The target was a DUF1579 domain-containing protein from Myxococcus: MMSQDWNATNAPTAAFDSGAEHRLLNRWVGRWEGPTRTWFDPSGAPEESRTQACVEALLGGRFVRWDYHSTAMGQPHAGQLIVGFDGMEKQFTVAWVDSFHMSANMMVSTGTPREDGRVSVLGSYAAGTCDEQGVTSSQRWGWRTVIHQPDADTLVLESFNISPEGHEDRAVETRLTRRREA

The starting design was a 72-residue minibinder: MTKHDIVLELLRELIRLAKRDGDKKDETMAKGILRIILQNPELDPLQTVQSLKKKFPKYRDVVEEYEAKVAA

Folding the sequences together gives this model.
């Protein structure tokens, strides 16, 4: 019986290299750190914080997983992204969890490849506004996440909140620099 | 009444004050933060109120009153 390495989901193997989209995802692999800006008022000054992130290849590089932590409203939070690309459907998919932004929910977002090298995915969620009595009216909102690597040592993540009327406002920006081991 | 409930009451008061004053930016921000707090009961109440103090300088005296309640 020939040895098989199919169970090595996190093994230190060569990156899976089946096409340009998978190569793009795998270039994100590494350790990252940098400032995060969060707009609670889209027209005002953002809240400043700092993010640390680790990106690892999964299943031979078919997916990447981000693990990150930061602060929001002065308190720590953490999240994960799992990012893949379906070569038959030509579609990126991002599954996202975050202890602050998502609470106990998961958002799955999709998008088609772009010529500019950005991975842009669109998801949605049900949310409403509270009045002063705490009564909410629930409406469907959009959430866009854009991931861009302008050079080998820079990763930029931008998130946009999309109102039910279609108004898109920046919500979060994280600009990461690759951490290198000495 | 929990410290979390005190923070919720603060956000409701900020919404009322922003509406009274016609301050749409503060009204929108306070409503958004209230939704976040309702979804995240584990947020530390004192750190949350201290963050709100920075975000709502127009209503700092009101926020400080609630800060004292949470800190007690």
């Amino acid at each position: 019986m020939m040895s098989q390495d199919w169970n090595a989901t996190n093994a230190p193997t060569a990156a899976f290299d089946s096409g340009a989209e998978h190569r793009l995802l795998n270039r994100w692999v590494g350790r990252w750190e940098g400032p995060t800006r969060t707009w609670f008022d889209p027209s005002g000054a953002p809240e400043e914080s700092r993010t640390q992130a680790c990106v690892e290849a999964l299943l031979g590089g078919r997916f990447v997983r981000w693990d990150y932590h930061s602060t929001a409203m002065g308190q720590p939070h953490a999240g994960q992204l799992i990012v893949g690309f379906d070569g038959m459907e030509k579609q990126f998919t991002v599954a996202w969890v975050d202890s602050f932004h998502m609470s106990a929910n998961m958002m799955v977002s999709t998008g088609t490849p772009r010529e500019d090298g950005r991975v842009s995915v669109l998801g949605s969620y049900a949310a409403g506004t509270c009045d002063e009595q705490g009564v909410t009216s629930s409406q469907r909102w959009g959430w866009r996440t854009v991931i861009h690597q302008p050079d080998a040592d820079t990763l930029v993540l931008e998130s946009f909140n999309i109102s039910p009327e279609g108004h898109e406002d920046r919500a979060v920006e994280t600009r990461l620099t690759r951490r290198r081991e000495a | 009444m929990t410290k979390h409930d005190i923070v919720l009451e603060l956000l409701r008061e900020l919404i009322r004050l922003a509406k009274r004053d016609g301050d749409k930016k503060d009204e929108t921000m306070a409503k958004g933060i209230l939704r976040i707090i309702l979804q995240n009961p584990e947020l530390d109440p004192l750190q949350t109120v201290q963050s709100l103090k920075k975000k709502f300088p127009k209503y700092r005296d009101v926020v400080e009153e609630y800060e004292a309640k949470v800190a007690a």

Every structure and binding outcome here was predicted by computation, and none was measured.

In the first trial, giving the binder Q39N was predicted to make it bind worse. Its Gln39, on helix 2, had made a backbone hydrogen bond to the target's Ser103. Asparagine is only one carbon shorter, yet the variant could not be placed reliably, which left the cause unclear. The start remained the incumbent, the best design so far.

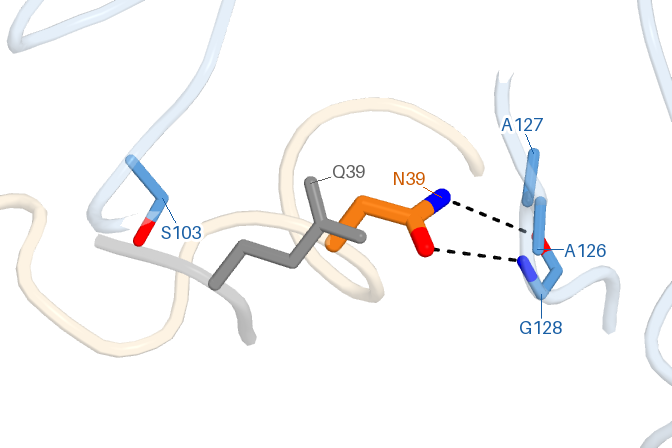
The Q39N swap beside target Ser103, Ala126, Ala127 and Gly128, with the old side chain gray, the new one orange and target residues blue. Throughout, dashed lines are the polar contacts of just the one model drawn; the description keeps to bonds found in a majority of the models.

The computed verdict on G32T with Q47V was greatly improved binding. The binder's Gly32 had lacked a steady contact, whereas threonine lay against the target's Phe40 and hydrogen-bonded to its backbone. On helix 3, Val47 kept glutamine's contact with target Gln75 and added Gly74. Elsewhere, binder Lys25, Arg35 and Leu38 picked up target Asp41, Trp141 and Gly128, respectively. Threonine's methyl and hydroxyl plausibly suited a site offering both a ring and a polar backbone, though neither swap was tested alone. Both were carried forward.

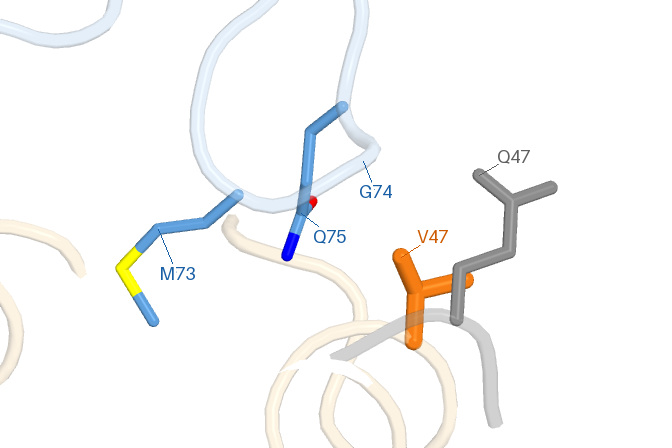
The Q47V swap beside target Met73, Gly74 and Gln75.

Versus this new incumbent, K19Y with K55Y was predicted to bind far worse. The binder's Lys19 and Lys55 had formed salt bridges with target Glu132 and Glu47, respectively, and Lys55 had also leaned on target Phe40. No dependable bound arrangement emerged, perhaps because neutral tyrosines could not replace those charge pairs.

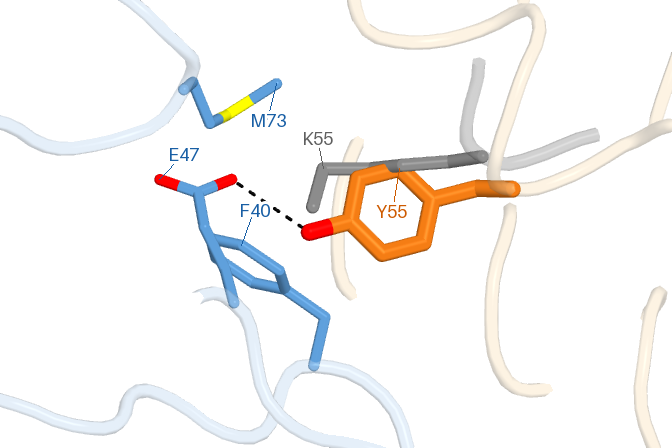
The K55Y swap with target Phe40, Glu47 and Met73.

If the binder was given I33V, it was expected to bind far worse. Its Ile33 had touched both Phe40 and Met73 of the target, while valine only grazed Met73. Contacts with target Trp141 and Gly128 also disappeared. A single carbon apparently mattered for filling this hydrophobic patch.

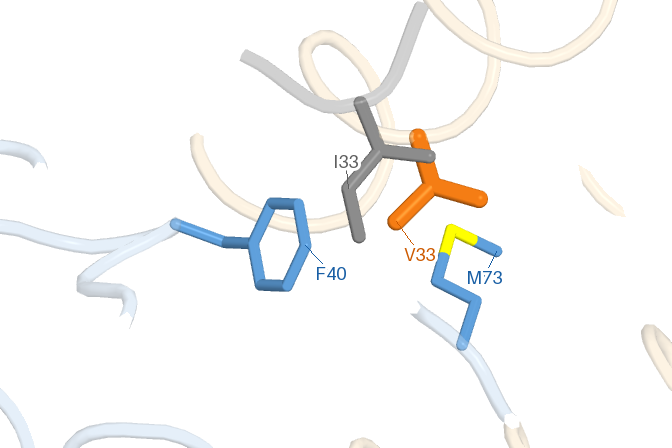
The I33V swap beside target Phe40 and Met73.

The predicted verdict on L34K with N40L was essentially unchanged binding. Binder Lys34 gave up leucine's contact with target Cys130. In the binder's loop, Leu40 rested against target Phe100 and Ser103 without asparagine's hydrogen bonds to them. New contacts, including a hydrogen bond from binder Gln39 to target Asn105, may have compensated. Neither swap was kept.

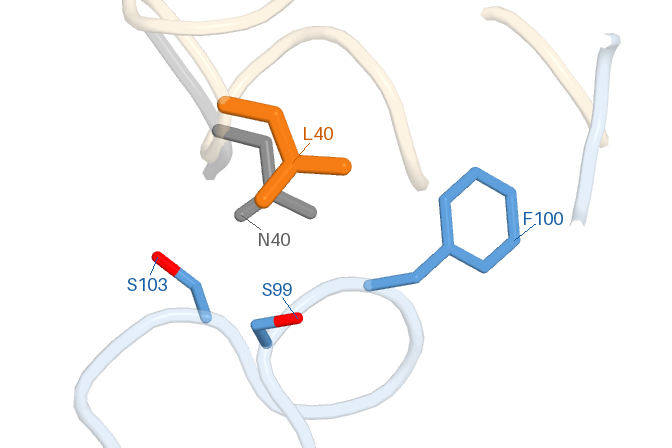
The N40L swap with target Ser99, Phe100 and Ser103.

Against the incumbent, D44S was modelled as binding worse. Both aspartate and serine at this binder loop position made a backbone hydrogen bond to target Gln75, so the contacts did not explain the drop. Aspartate often stabilizes the start of a helix, and may have done that better for helix 3.

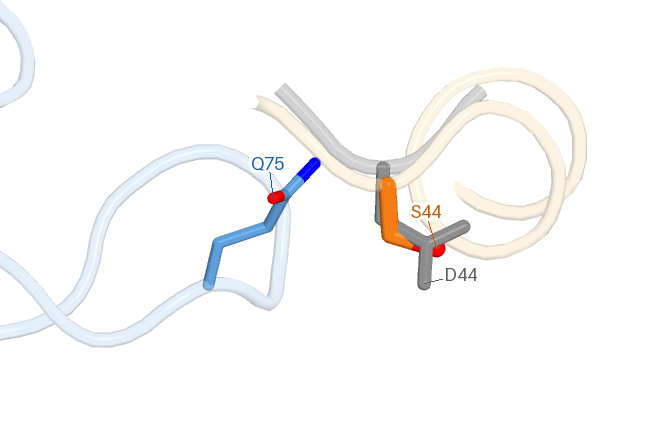
The D44S swap beside target Gln75.

Given S51K and L52Y, the binder was expected to bind far worse. Its Ser51 and Leu52, on helix 3, had both sat against target Met73, and the variant found no convincing position on the target. The larger side chains may have crowded that methionine or disturbed the binder's own packing.

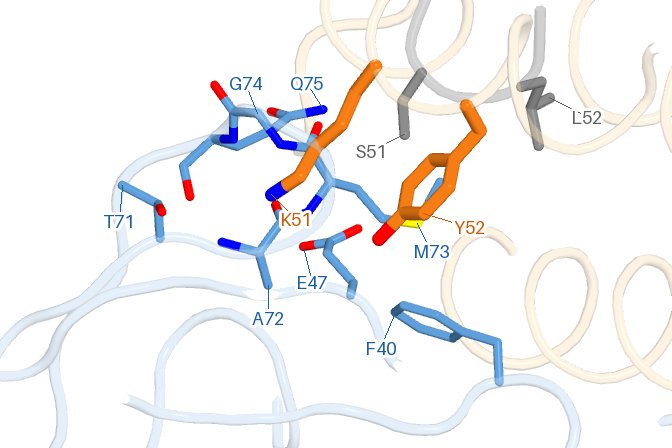
The S51K and L52Y swaps laid onto the earlier design's pose, near target Phe40, Glu47, Met73 and Gln75.

For T28R with L43N, the computed verdict was reduced binding. Binder Thr28 had only brushed the target's Phe40, Asp41 and Pro42, and arginine engaged them no more closely, while binder Lys25 lost Asp41. Binder Asn43 kept leucine's contact with target Gln75 but lost Phe100. Either swap could have been responsible.

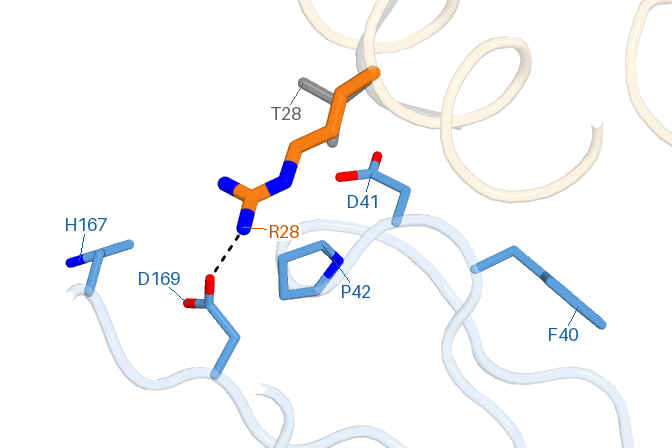
The T28R swap near target Phe40, Asp41 and Pro42.

Compared with the incumbent, L43Q was predicted to bind about equally well. Glutamine traded leucine's packing against target Gln75 and Phe100 for a hydrogen bond to Gln75. This suggested that losing Phe100 here was not enough by itself to explain the previous trial. The binder kept Leu43.

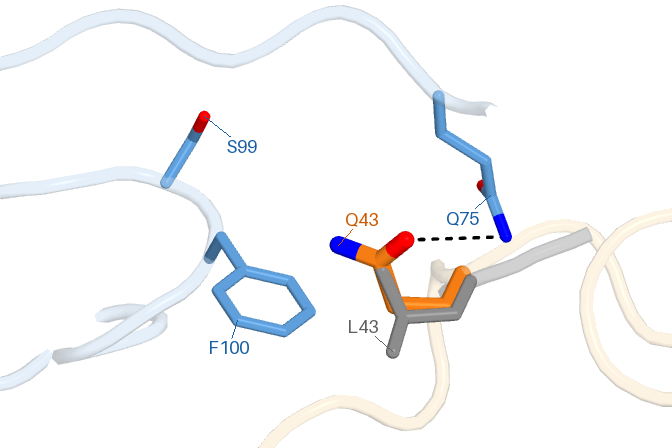
The L43Q swap with target Gln75, Ser99 and Phe100.

If the binder received L34I and V47H, it was expected to bind far worse. Its Ile34 touched target Cys130 just as leucine had, but His47 held only target Gln75, losing valine's contact with Gly74. Binder Leu52 also came away from target Met73. The bulkier ring may have displaced helix 3, although isoleucine could have contributed.

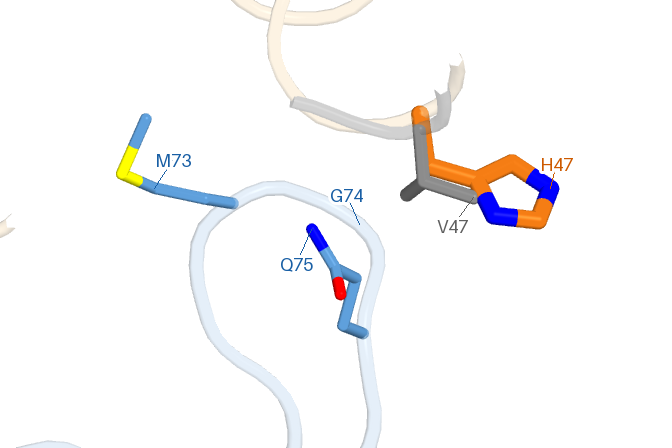
The V47H swap beside target Met73, Gly74 and Gln75.

The predicted verdict on K25V with D44A was sharply reduced binding. Binder Lys25 had lain against target Asp41, and binder Asp44 had made its backbone hydrogen bond to target Gln75. The variant yielded no trustworthy complex. Valine removed a positive charge near an acid, and alanine may have unsettled the loop, but their effects could not be separated.

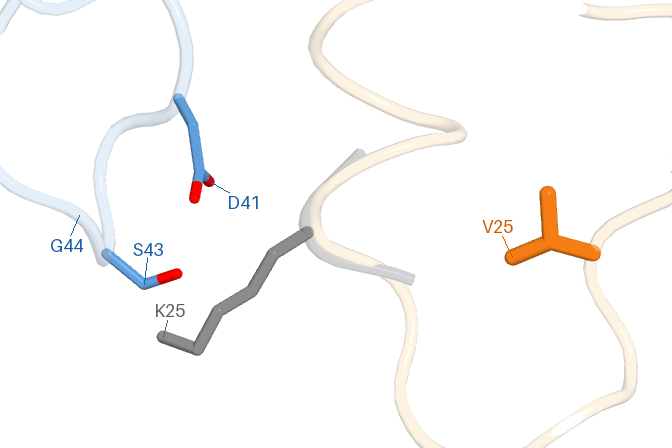
The K25V swap laid onto the earlier design's pose, beside target Asp41, Ser43 and Gly44.

Versus the incumbent, I33L with L52I was computed to bind worse. Binder Leu33 still reached target Phe40 and Met73, but Ile52 only skimmed the methionine that leucine had contacted. Binder Thr32 also lost its hydrogen bond to the Phe40 backbone. Even at constant size, altered branching seemed to disturb the fit.

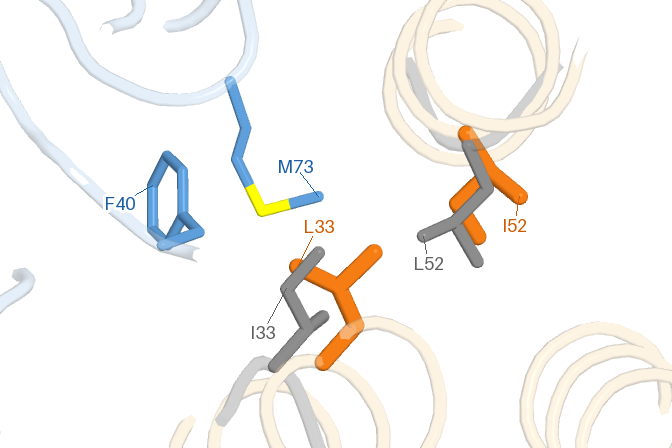
The I33L and L52I swaps with target Phe40 and Met73.

With T32V and N40M, the binder was expected to bind far worse. Its Val32 still touched target Phe40 but had no hydroxyl for the backbone hydrogen bond. Its Met40 lay against target Phe100, without asparagine's bonds to that residue and Ser103. Since leucine at position 40 had been tolerated in another pair, suspicion fell on the missing hydroxyl, though this trial did not isolate it.

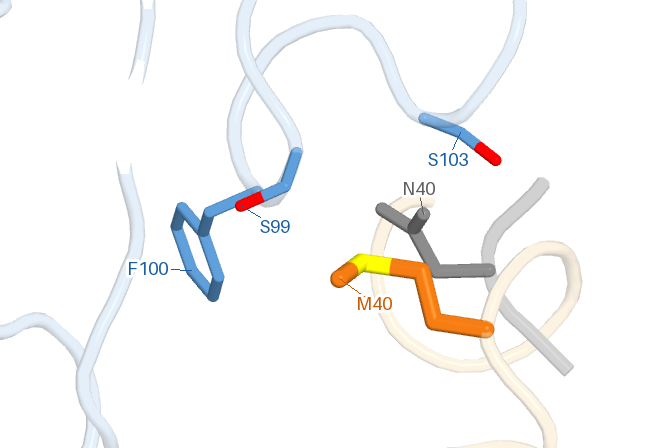
The N40M swap beside target Ser99, Phe100 and Ser103.

The computed verdict on I33Y with N40H was much weaker binding. The swaps replaced the binder's Ile33, which had nestled against target Phe40 and Met73, and its Asn40, which had bonded to target Phe100 and Ser103. No reliable placement emerged, possibly because one or both rings were too bulky.

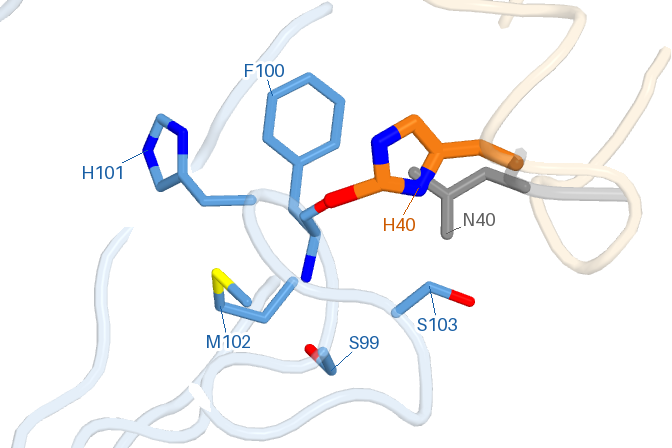
The N40H swap with the target stretch from Ser99 to Ser103.

Relative to the incumbent, I33R with D44S was predicted to bind far worse, again without a credible complex. Arginine brought a long, charged side chain to where isoleucine had met the target's hydrophobic Phe40 and Met73, a likely mismatch. D44S, beside target Gln75, had already been unfavorable alone.

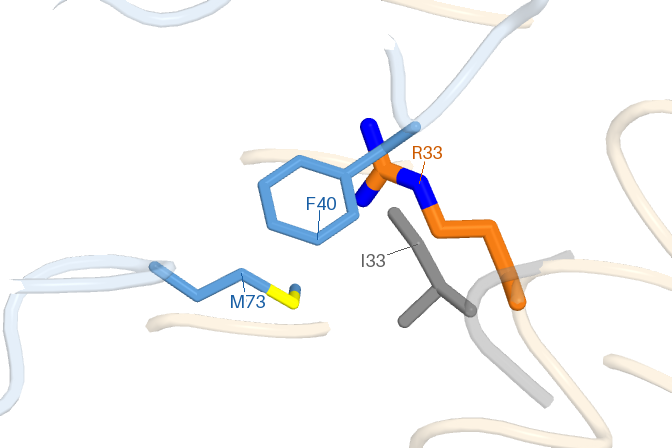
The I33R swap beside target Phe40 and Met73.

If Q39N was given to the incumbent, now carrying Thr32 and Val47, it was predicted to bind better. Binder Asn39 kept the backbone hydrogen bond to target Ser103, settled against Ala127 and bonded to the backbone of Gly128, although binder Leu34 and Leu52 lost their target contacts. The same swap had hurt the starting design, so the intervening pair presumably seated the binder where a shorter amide could fit. Asn39 was carried forward.

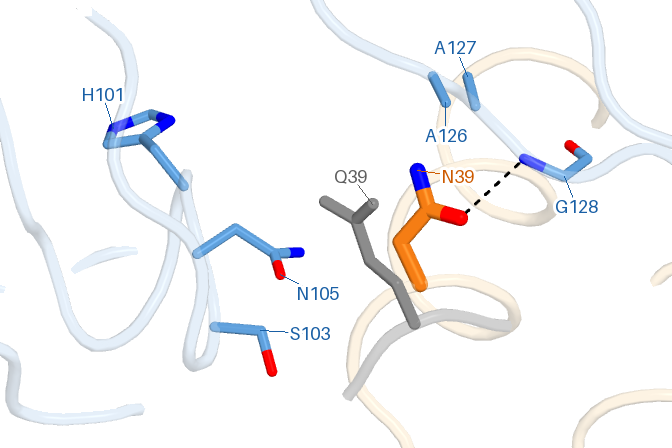
The Q39N swap with target Ser103, Asn105, Ala126, Ala127 and Gly128.

The predicted verdict on K25S with L34Q was improved binding. Where lysine had simply rested against target Asp41, binder Ser25 made a hydrogen bond, as a hydroxyl readily does with a carboxylate. Binder Gln34 regained the contact with target Cys130 that leucine had lost, and binder Arg12 reached that cysteine too. Either swap could have supplied the gain, and both were kept.

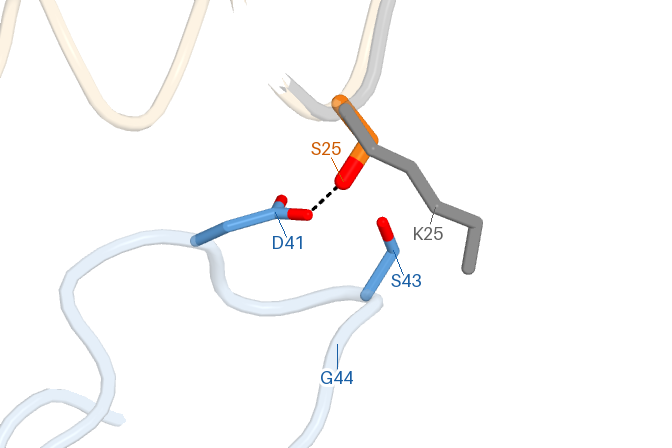
The K25S swap beside target Asp41, Ser43 and Gly44.

The best design overall combined K25S, G32T, L34Q, Q39N and Q47V, had a confidently modelled interface, and was predicted to bind far better than the start: MTKHDIVLELLRELIRLAKRDGDKSDETMAKTIQRIILNNPELDPLVTVQSLKKKFPKYRDVVEEYEAKVAA

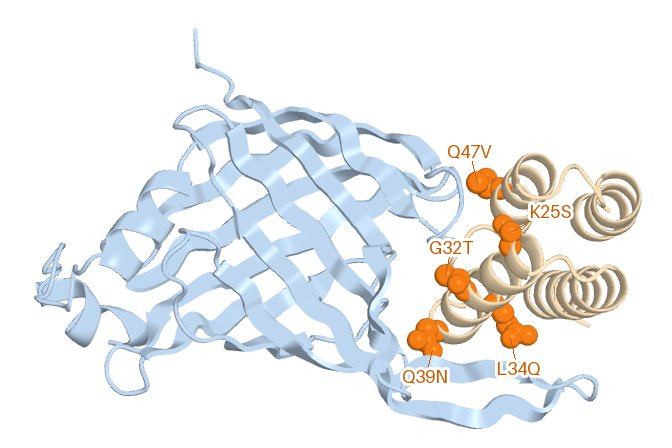
The whole final complex, with the target pale blue, the binder pale orange and side chains that differ from the start as orange spheres.

The predictions favored a binder that closely covered the target's Phe40, Met73 and Phe100 with the hydrophobic Met29, Ile33 and Ile36 of helix 2. Position 33 did best as isoleucine, and position 32 as threonine, which combined packing with a hydrogen bond to the target's backbone. Along target Met73 to Gln75, the favored binder carried Asp44 and the compact Val47, Thr48 and Ser51, with Lys55 nearby pairing with target Glu47.

Around that center, the predictions favored polar binder residues: Ser25 at target Asp41, Gln34 at target Cys130, and Asn40 bonding to the backbone of target Ser99 and Phe100. Binder Asn39, which in the final complex bonded to target Ser103 and Ala126, helped only once Thr32 and Val47 were present. Binder position 43 accepted leucine or glutamine.

The changes to avoid were shrinking the binder's Ile33 or replacing its Asp44 and, on the less certain evidence of paired swaps, putting a ring or charge at position 33, removing the hydroxyl at 32, adding bulk at 47, 51 and 52, or trading Lys19 and Lys55 for tyrosines.